The target was the Cpl-7 lysozyme C-terminal domain-containing protein from Bacillus cereus.

Target sequence: MSNMDKVAAGILNAFNIQSGNSTSTPNKTNEQIADEVINGKWGNGEDRKNRLRAAGYDPAVIQALVNKKLS

Starting nanobody, numbered sequentially along the chain: QVQLVESGGGLVQPGGSLRLSCAASRSLSYIILAGWYRQAPGKERESVASHGPYGNTYYADSVKGRFTISRDNAKNTVYLQMNSLKPEDTAVYYCTTEDLTSERTSWGQGTQVTVSS

Structure prediction before any mutation:
């Protein structure tokens, strides 16, 4: 895991992660992910949503940013 | 709803080339994310290449350097140039387009690509 992954875990729930157990956490900002979606990195449709969830991102939040960037 | 029709699939020798075409029933102008997916027997469908509304492209590592996605908005067509084909490229290839703001995704019926000696 990169240092950014550790920071993301601390931001989300420091109290729940104090034991060193970790969950999948985002290592990029939602803004950066939205740019990658527009470039096609995350695929299409439900495939994209599944891949975003697996990487620790909320597809609805990302989609809102995508819509804003394309408006 | 956009209808998508793929063509250009077939049987080809290892090392050969094919060009897939995907004709869309209406304009592929701005905000459309075009892509190609493939599904090999017994495997899940996977993304192969994507072409964003601003011209950026993305490729799966397994095809990078060998495949090229392009689009011609005037012809409402998306292409996948496949070079240096390998047996592991054997799959049904699906064209997809998505209106990124509505999350509406359209899929073609697929075209078979078989790489075999």
């Amino acid at each position: 895991m990169s240092n950014m992954d550790k920071v993301a875990a601390g931001i989300l729930n420091a109290f729940n992660i104090q034991s060193g157990n970790s969950t999948s956490t985002p290592n990029k900002t939602n803004e950066q992910i939205a740019d990658e979606v527009i470039n096609g990195k995350w695929g299409n449709g439900e495939d994209r949503k599944n891949r975003l969830r697996a990487a620790g991102y909320d597809p609805a939040v990302i989609q809102a940013l995508v819509n804003k960037k394309l408006s | 709803q956009v209808q998508l029709v793929e063509s250009g699939g077939g049987l080809v020798q290892p090392g050969g080339s094919l060009r897939l075409s995907c004709a869309a029933s209406r304009s592929l102008s701005y905000i459309i994310l075009a892509g190609w997916y493939r599904q090999a027997p017994g495997k899940e469908r996977e993304s192969v290449a994507s072409h964003g509304p601003y011209g950026n492209t993305y490729y799966a590592d397994s095809v990078k350097g060998r495949f090229t996605i392009s689009r011609d908005n005037a012809k409402n067509t998306v292409y996948l140039q496949m070079n240096s084909l390998k047996p592991e490229d054997t799959a049904v290839y699906y064209c997809t387009t998505e209106d990124l703001t509505s999350e509406r995704t359209s899929w073609g019926q697929g075209t078979q690509v078989t790489v075999s000696s």

All structures and binding effects described here were predicted by computer, and none was measured.

## Variant 1: L33F

L33F, in the binder's CDR1, came out behind the starting design in the prediction. Leucine had rested against target G40 and N44, with a backbone hydrogen bond to N44. Phenylalanine gave no reliable binding pose, so its contacts were unknown, but a rigid ring may have fitted poorly against this target loop.

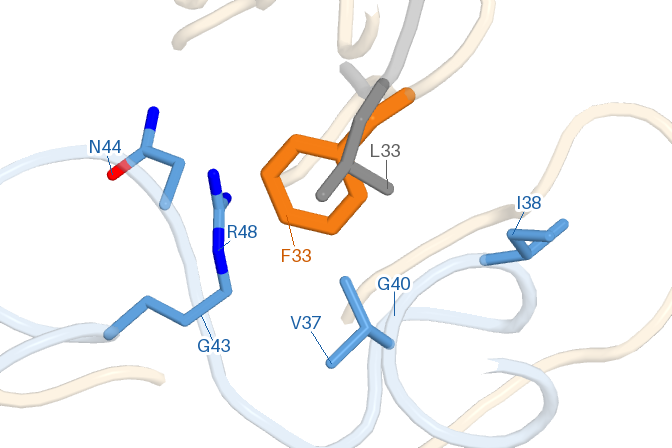
L33F, with the old side chain in gray, the new one in orange and target residues, including G40 and N44, in blue. Here and below, any dashes link polar atoms that lie close in one sampled model; the text goes by what most predictions agree on, which may be fewer bonds.

## Variant 2: L33Y

The prediction also put L33Y behind the starting design. Tyrosine still lay against target G40 and N44, but the backbone hydrogen bond to N44 disappeared, as did the one from binder E98 to N44. The larger side chain probably disturbed the alignment those bonds needed.

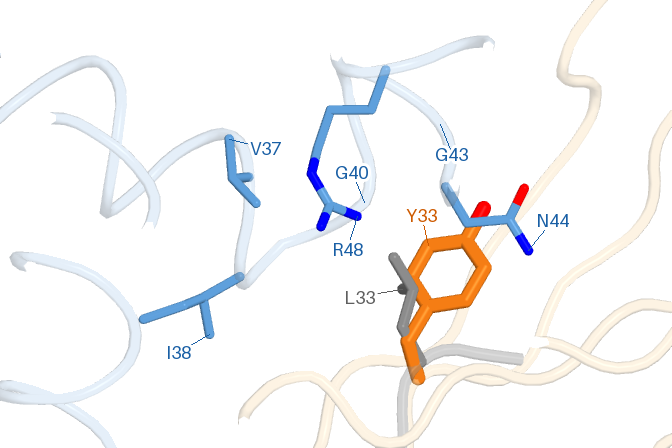
L33Y beside target G40, N44 and R48.

## Variant 3: CDR2 and CDR3

S50Q, E98A, T101H and E103F together came out far behind in the prediction, with no dependable pose. Binder S50 had hydrogen-bonded to the backbone of target G40, and binder T101 had touched target L70. The two glutamates had formed salt bridges with target R48 and K49. Removing both charges was a plausible cost, although no substitution could be blamed individually.

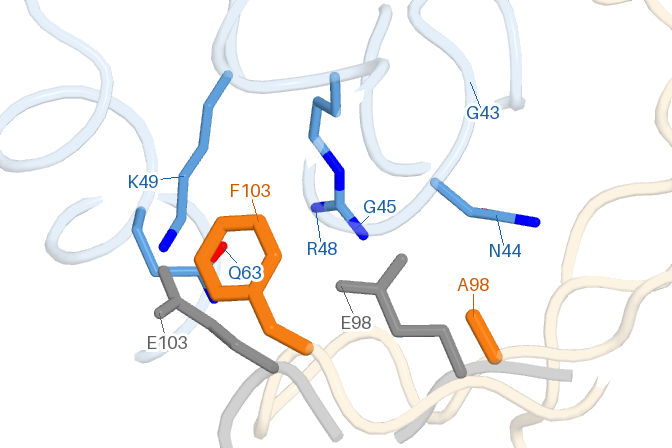
E103F and E98A near target G45, R48, K49 and Q63.

## Variant 4: CDR2 and CDR3

Combining N56R, E98N, L100S and T101L left the design far behind in the prediction. Binder N56 and T101 had contacted target N39 and L70, respectively, while binder L100 had nestled against target I38 and L70. The variant could not be placed reliably. Serine offered little nonpolar surface and asparagine could not preserve the salt bridge to target R48, so either may have contributed.

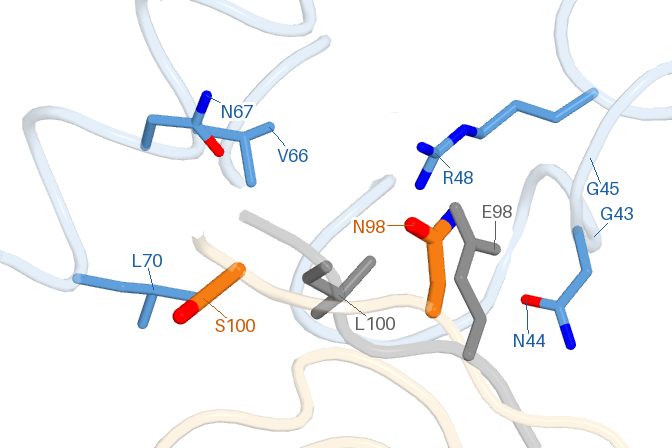
L100S and E98N with target N44, R48, V66 and L70.

## Variant 5: L100V

On its own, the CDR3 substitution L100V came out behind in the prediction. Leucine had combined nonpolar contact with target I38 and L70 with a backbone hydrogen bond to target Q63. Valine yielded no trustworthy pose. Shorter and branched closer to the backbone, it may have lacked the reach for this patch.

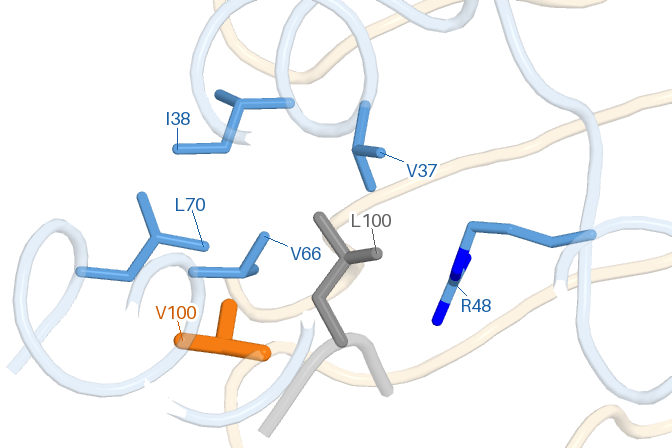
L100V among target I38, V66 and L70.

## Variant 6: T101V

T101V, also in CDR3, came out ahead in the prediction and replaced the starting design as the incumbent. Both side chains touched target L70. Valine is shaped like threonine but has a methyl in place of the hydroxyl, which likely suited the nonpolar leucine better.

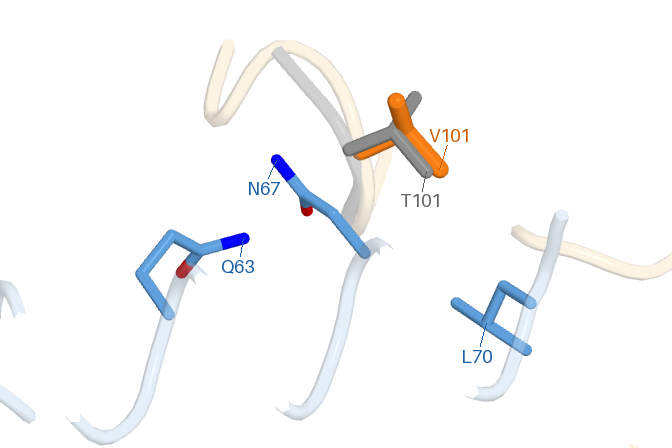
T101V near target Q63, N67 and L70.

## Variant 7: Y54W

Adding Y54W in CDR2 moved the design ahead of the incumbent in the prediction, and the substitution was kept. Tyrosine had leaned on target I38 and L70. Tryptophan retained both and reached target K69 as well, suggesting that its broader ring covered more of this helical surface.

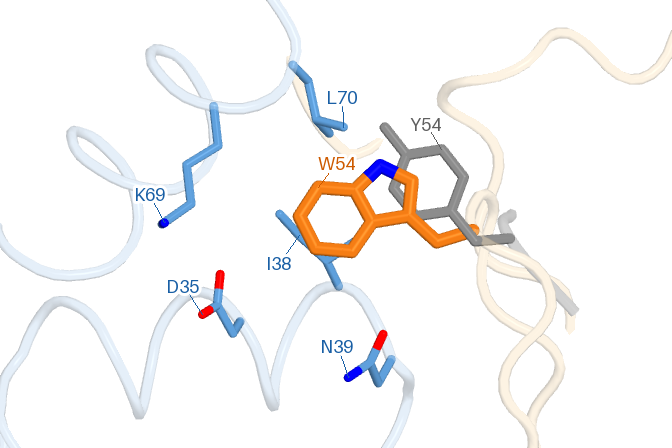
Y54W beside target I38, K69 and L70.

## Variant 8: All three CDRs

The variant carrying L33R, S50Y, T57D and L100I fell far behind in the prediction and had no credible pose. Binder L33 and S50 had sat against target G40, where bulkier replacements may have been crowded. Binder T57 had only grazed target N39, while isoleucine reshaped the side chain that had met target I38 and L70. These effects could not be separated.

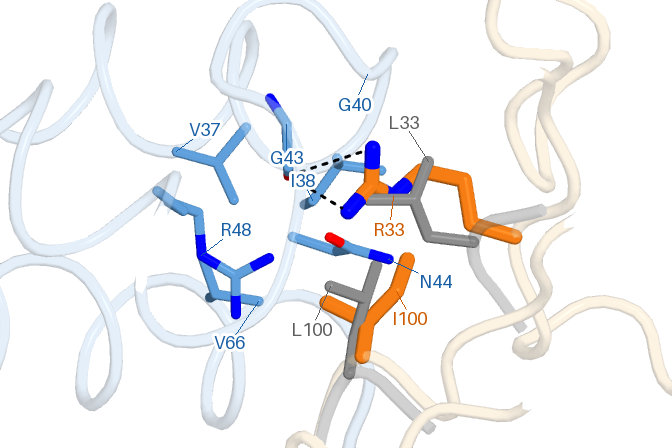
L100I and L33R with target I38, G40, N44 and V66.

## Variant 9: All three CDRs

L33P, Y58F, T96V and L100T likewise came out far behind in the prediction. Binder L33 and T96 had contacted target N44, binder Y58 had covered target G40 and K41, and binder L100 had met target I38 and L70. No reliable pose emerged. Proline's backbone constraint and threonine's shorter, more polar side chain were both possible causes.

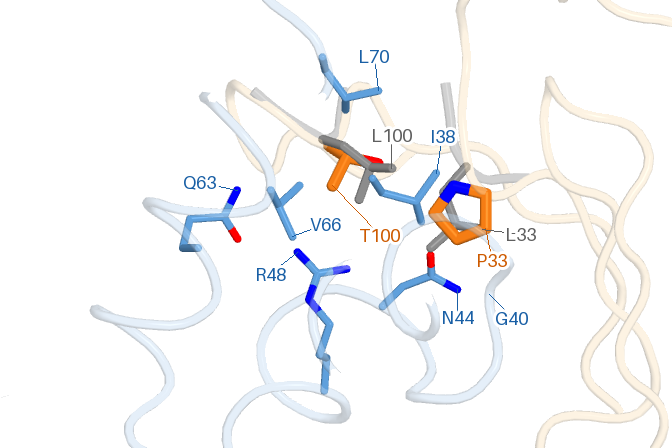
L100T and L33P near target I38, G40, N44 and L70.

## Variant 10: CDR2 and CDR3

With N56I, Y58H, R104E and T105S, the design came out ahead in the prediction, and all four were carried forward. Binder I56 kept the contact with target N39, and binder H58 those with target G40 and K41. Neither new CDR3 residue engaged the target steadily. Nearby, binder P53 gained target L70, while binder W54 exchanged target L70 for D35. CDR2 may have settled more favorably, but no single substitution could be credited.

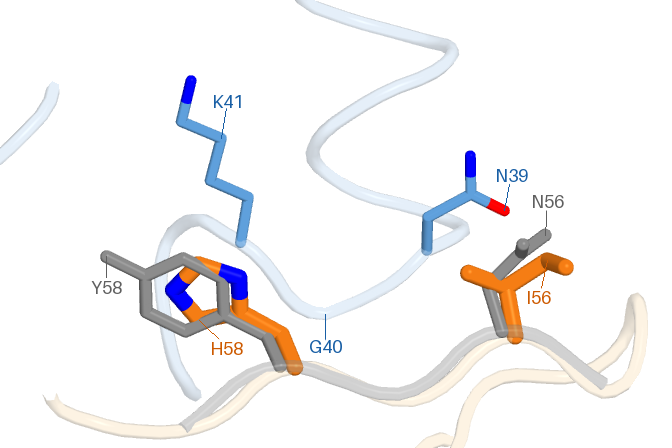
Y58H and N56I beside target N39, G40 and K41.

## Variant 11: I31S

I31S, in CDR1, came out about level with the incumbent in the prediction and was not kept. Isoleucine had rested on target L70, which serine only brushed, while binder L100 gained contact with target V66. Either the isoleucine contributed little or the two changes offset each other.

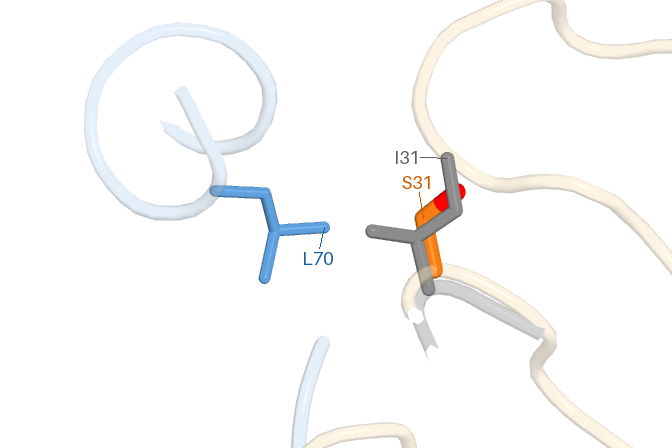
I31S beside target L70.

## Variant 12: CDR2 and CDR3

The prediction placed W54Y, I56N, H58Y and E103G together far behind the incumbent. The first three restored starting residues, which still met the target around I38 to K41. Glycine gave up the salt bridge to target K49 and the contact with target Q63. Among other losses, binder L100 parted from target I38. The missing salt bridge probably mattered, but its cost was mixed with that of undoing accepted substitutions.

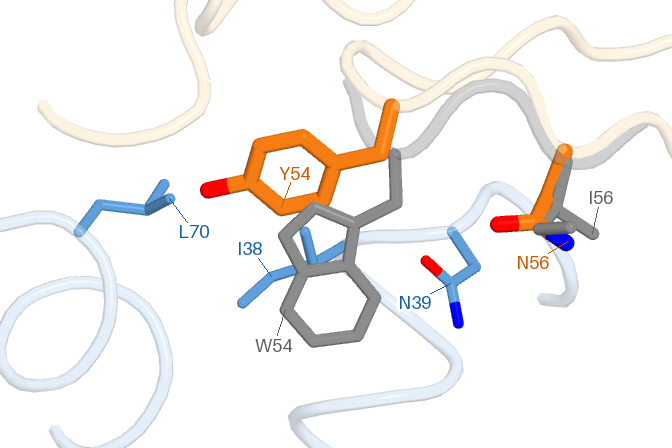
W54Y and I56N near target I38, N39 and L70, with the old binder laid onto the new pose.

## Variant 13: E98D

Shortening a CDR3 side chain through E98D put the design behind in the prediction. Aspartate preserved the salt bridge to target R48 and the hydrogen bonds to target N44 and the G45 backbone, so local contacts did not explain the result. However, binder Y30 and P53 both lost target L70. The shorter side chain may have held its partners by shifting the binder.

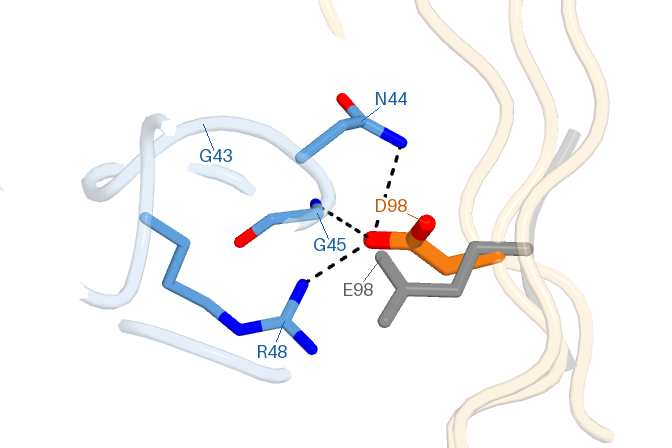
E98D with target N44, G45 and R48.

## Variant 14: W54R

W54R finished roughly even with the incumbent in the prediction, and tryptophan stayed. Its ring had touched target D35, I38 and K69, whereas arginine kept I38 and formed a salt bridge with D35. That pairing may have balanced losses elsewhere, as binder Y30 and P53 let go of target L70, and binder L100 of target I38.

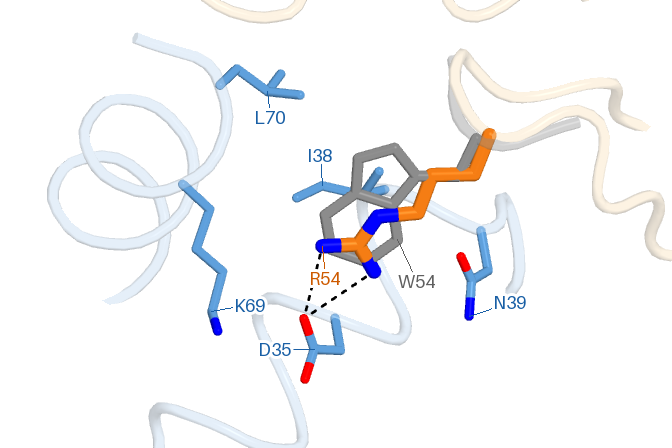
W54R near target D35, I38 and K69.

## Variant 15: CDR2 and CDR3

Together, W54R, I56G, H58Y and S105T came out far behind in the prediction. Arginine now hydrogen-bonded to the backbone of target K69 without pairing with target D35, and glycine scarcely reached target N39. Tyrosine kept histidine's contacts, and threonine made no steady ones. Target N44 lost its hydrogen bond with the binder's L33 backbone and its contact with binder T96. Since W54R alone had been neutral, the other substitutions or the combination likely caused the drop.

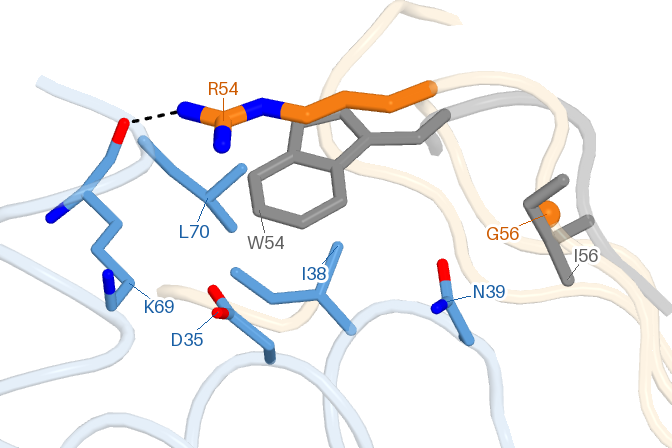
W54R and I56G beside target D35, I38, N39 and K69.

## Variant 16: L33P

L33P alone landed far behind the incumbent in the prediction, without a dependable pose. Leucine had both touched target N44 and hydrogen-bonded to it through the backbone. Proline lacks an amide hydrogen and restricts backbone shape, so it may have broken that bond or distorted CDR1.

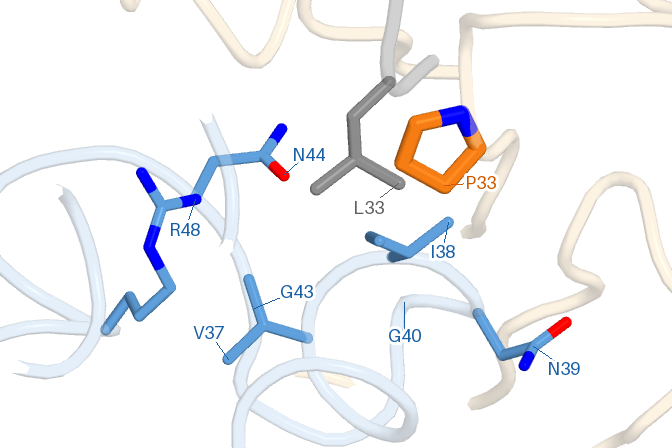
L33P near target G40, G43 and N44.

## Variant 17: CDR1 and CDR2

Y30A, I31S, I32T and W54L came out ahead in the prediction and were all kept. Alanine lost tyrosine's hydrogen bond to the backbone of target L70, serine only skimmed that residue, and binder position 32 still had no steady contact. Binder L54 retained only target I38, while binder L100 gained target V66. That gain had also accompanied the neutral I31S, so the contacts did not readily explain the improvement.

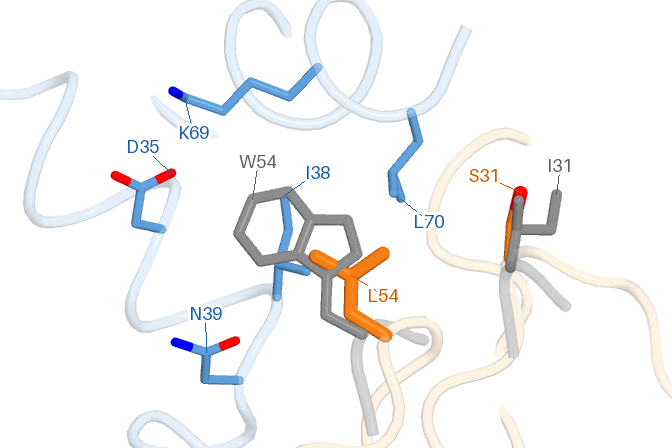
W54L and I31S with target D35, I38, K69 and L70.

## The resulting design

Variant 17 was the best overall and came out far ahead of the starting design in the prediction, with a confidently modelled interface. It carried Y30A, I31S, I32T, Y54L, N56I, Y58H, T101V, R104E and T105S.

Final sequence: QVQLVESGGGLVQPGGSLRLSCAASRSLSASTLAGWYRQAPGKERESVASHGPLGITHYADSVKGRFTISRDNAKNTVYLQMNSLKPEDTAVYYCTTEDLVSEESSWGQGTQVTVSS

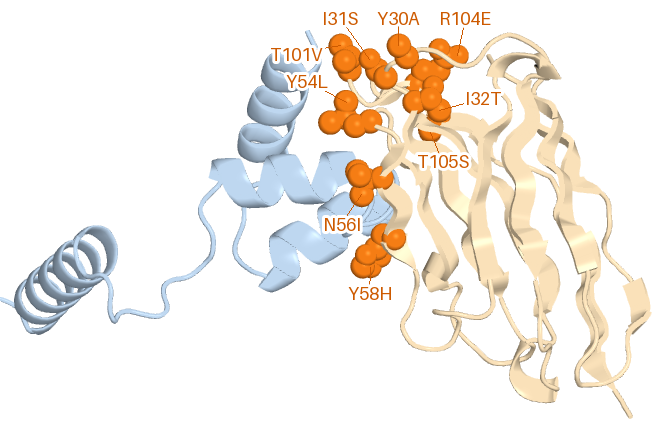
The final complex, with the target in pale blue, the binder in pale orange and side chains that differ from the start as orange spheres.

## What the predictions favored

The predictions favored keeping the hydrogen bonds around the target's G40 to G45 loop. Binder L33 bonded to target N44 through its backbone, binder S50 to the target G40 backbone, and binder framework residue Y37 to target N44 and D47. Of these, Y37 was never varied and S50 never alone. Glutamates at binder positions 98 and 103 paired with target R48 and K49, and at 98 length appeared to matter even with the charge preserved.

Against the nonpolar patch of target I38, V66 and L70, the favored binder residues were leucine at 100 and valine at 101, supported by P53. Binder position 54 accommodated tryptophan, arginine or, alongside other substitutions, leucine, each touching target I38. Binder I56 and H58 covered target N39 to K41, although they were favored only as part of a group.

The substitutions to avoid for predicted binding were phenylalanine, tyrosine and especially proline at binder position 33, aspartate at 98 and valine at 100. Every combination that removed the charge at 98 or 103 also came out far behind.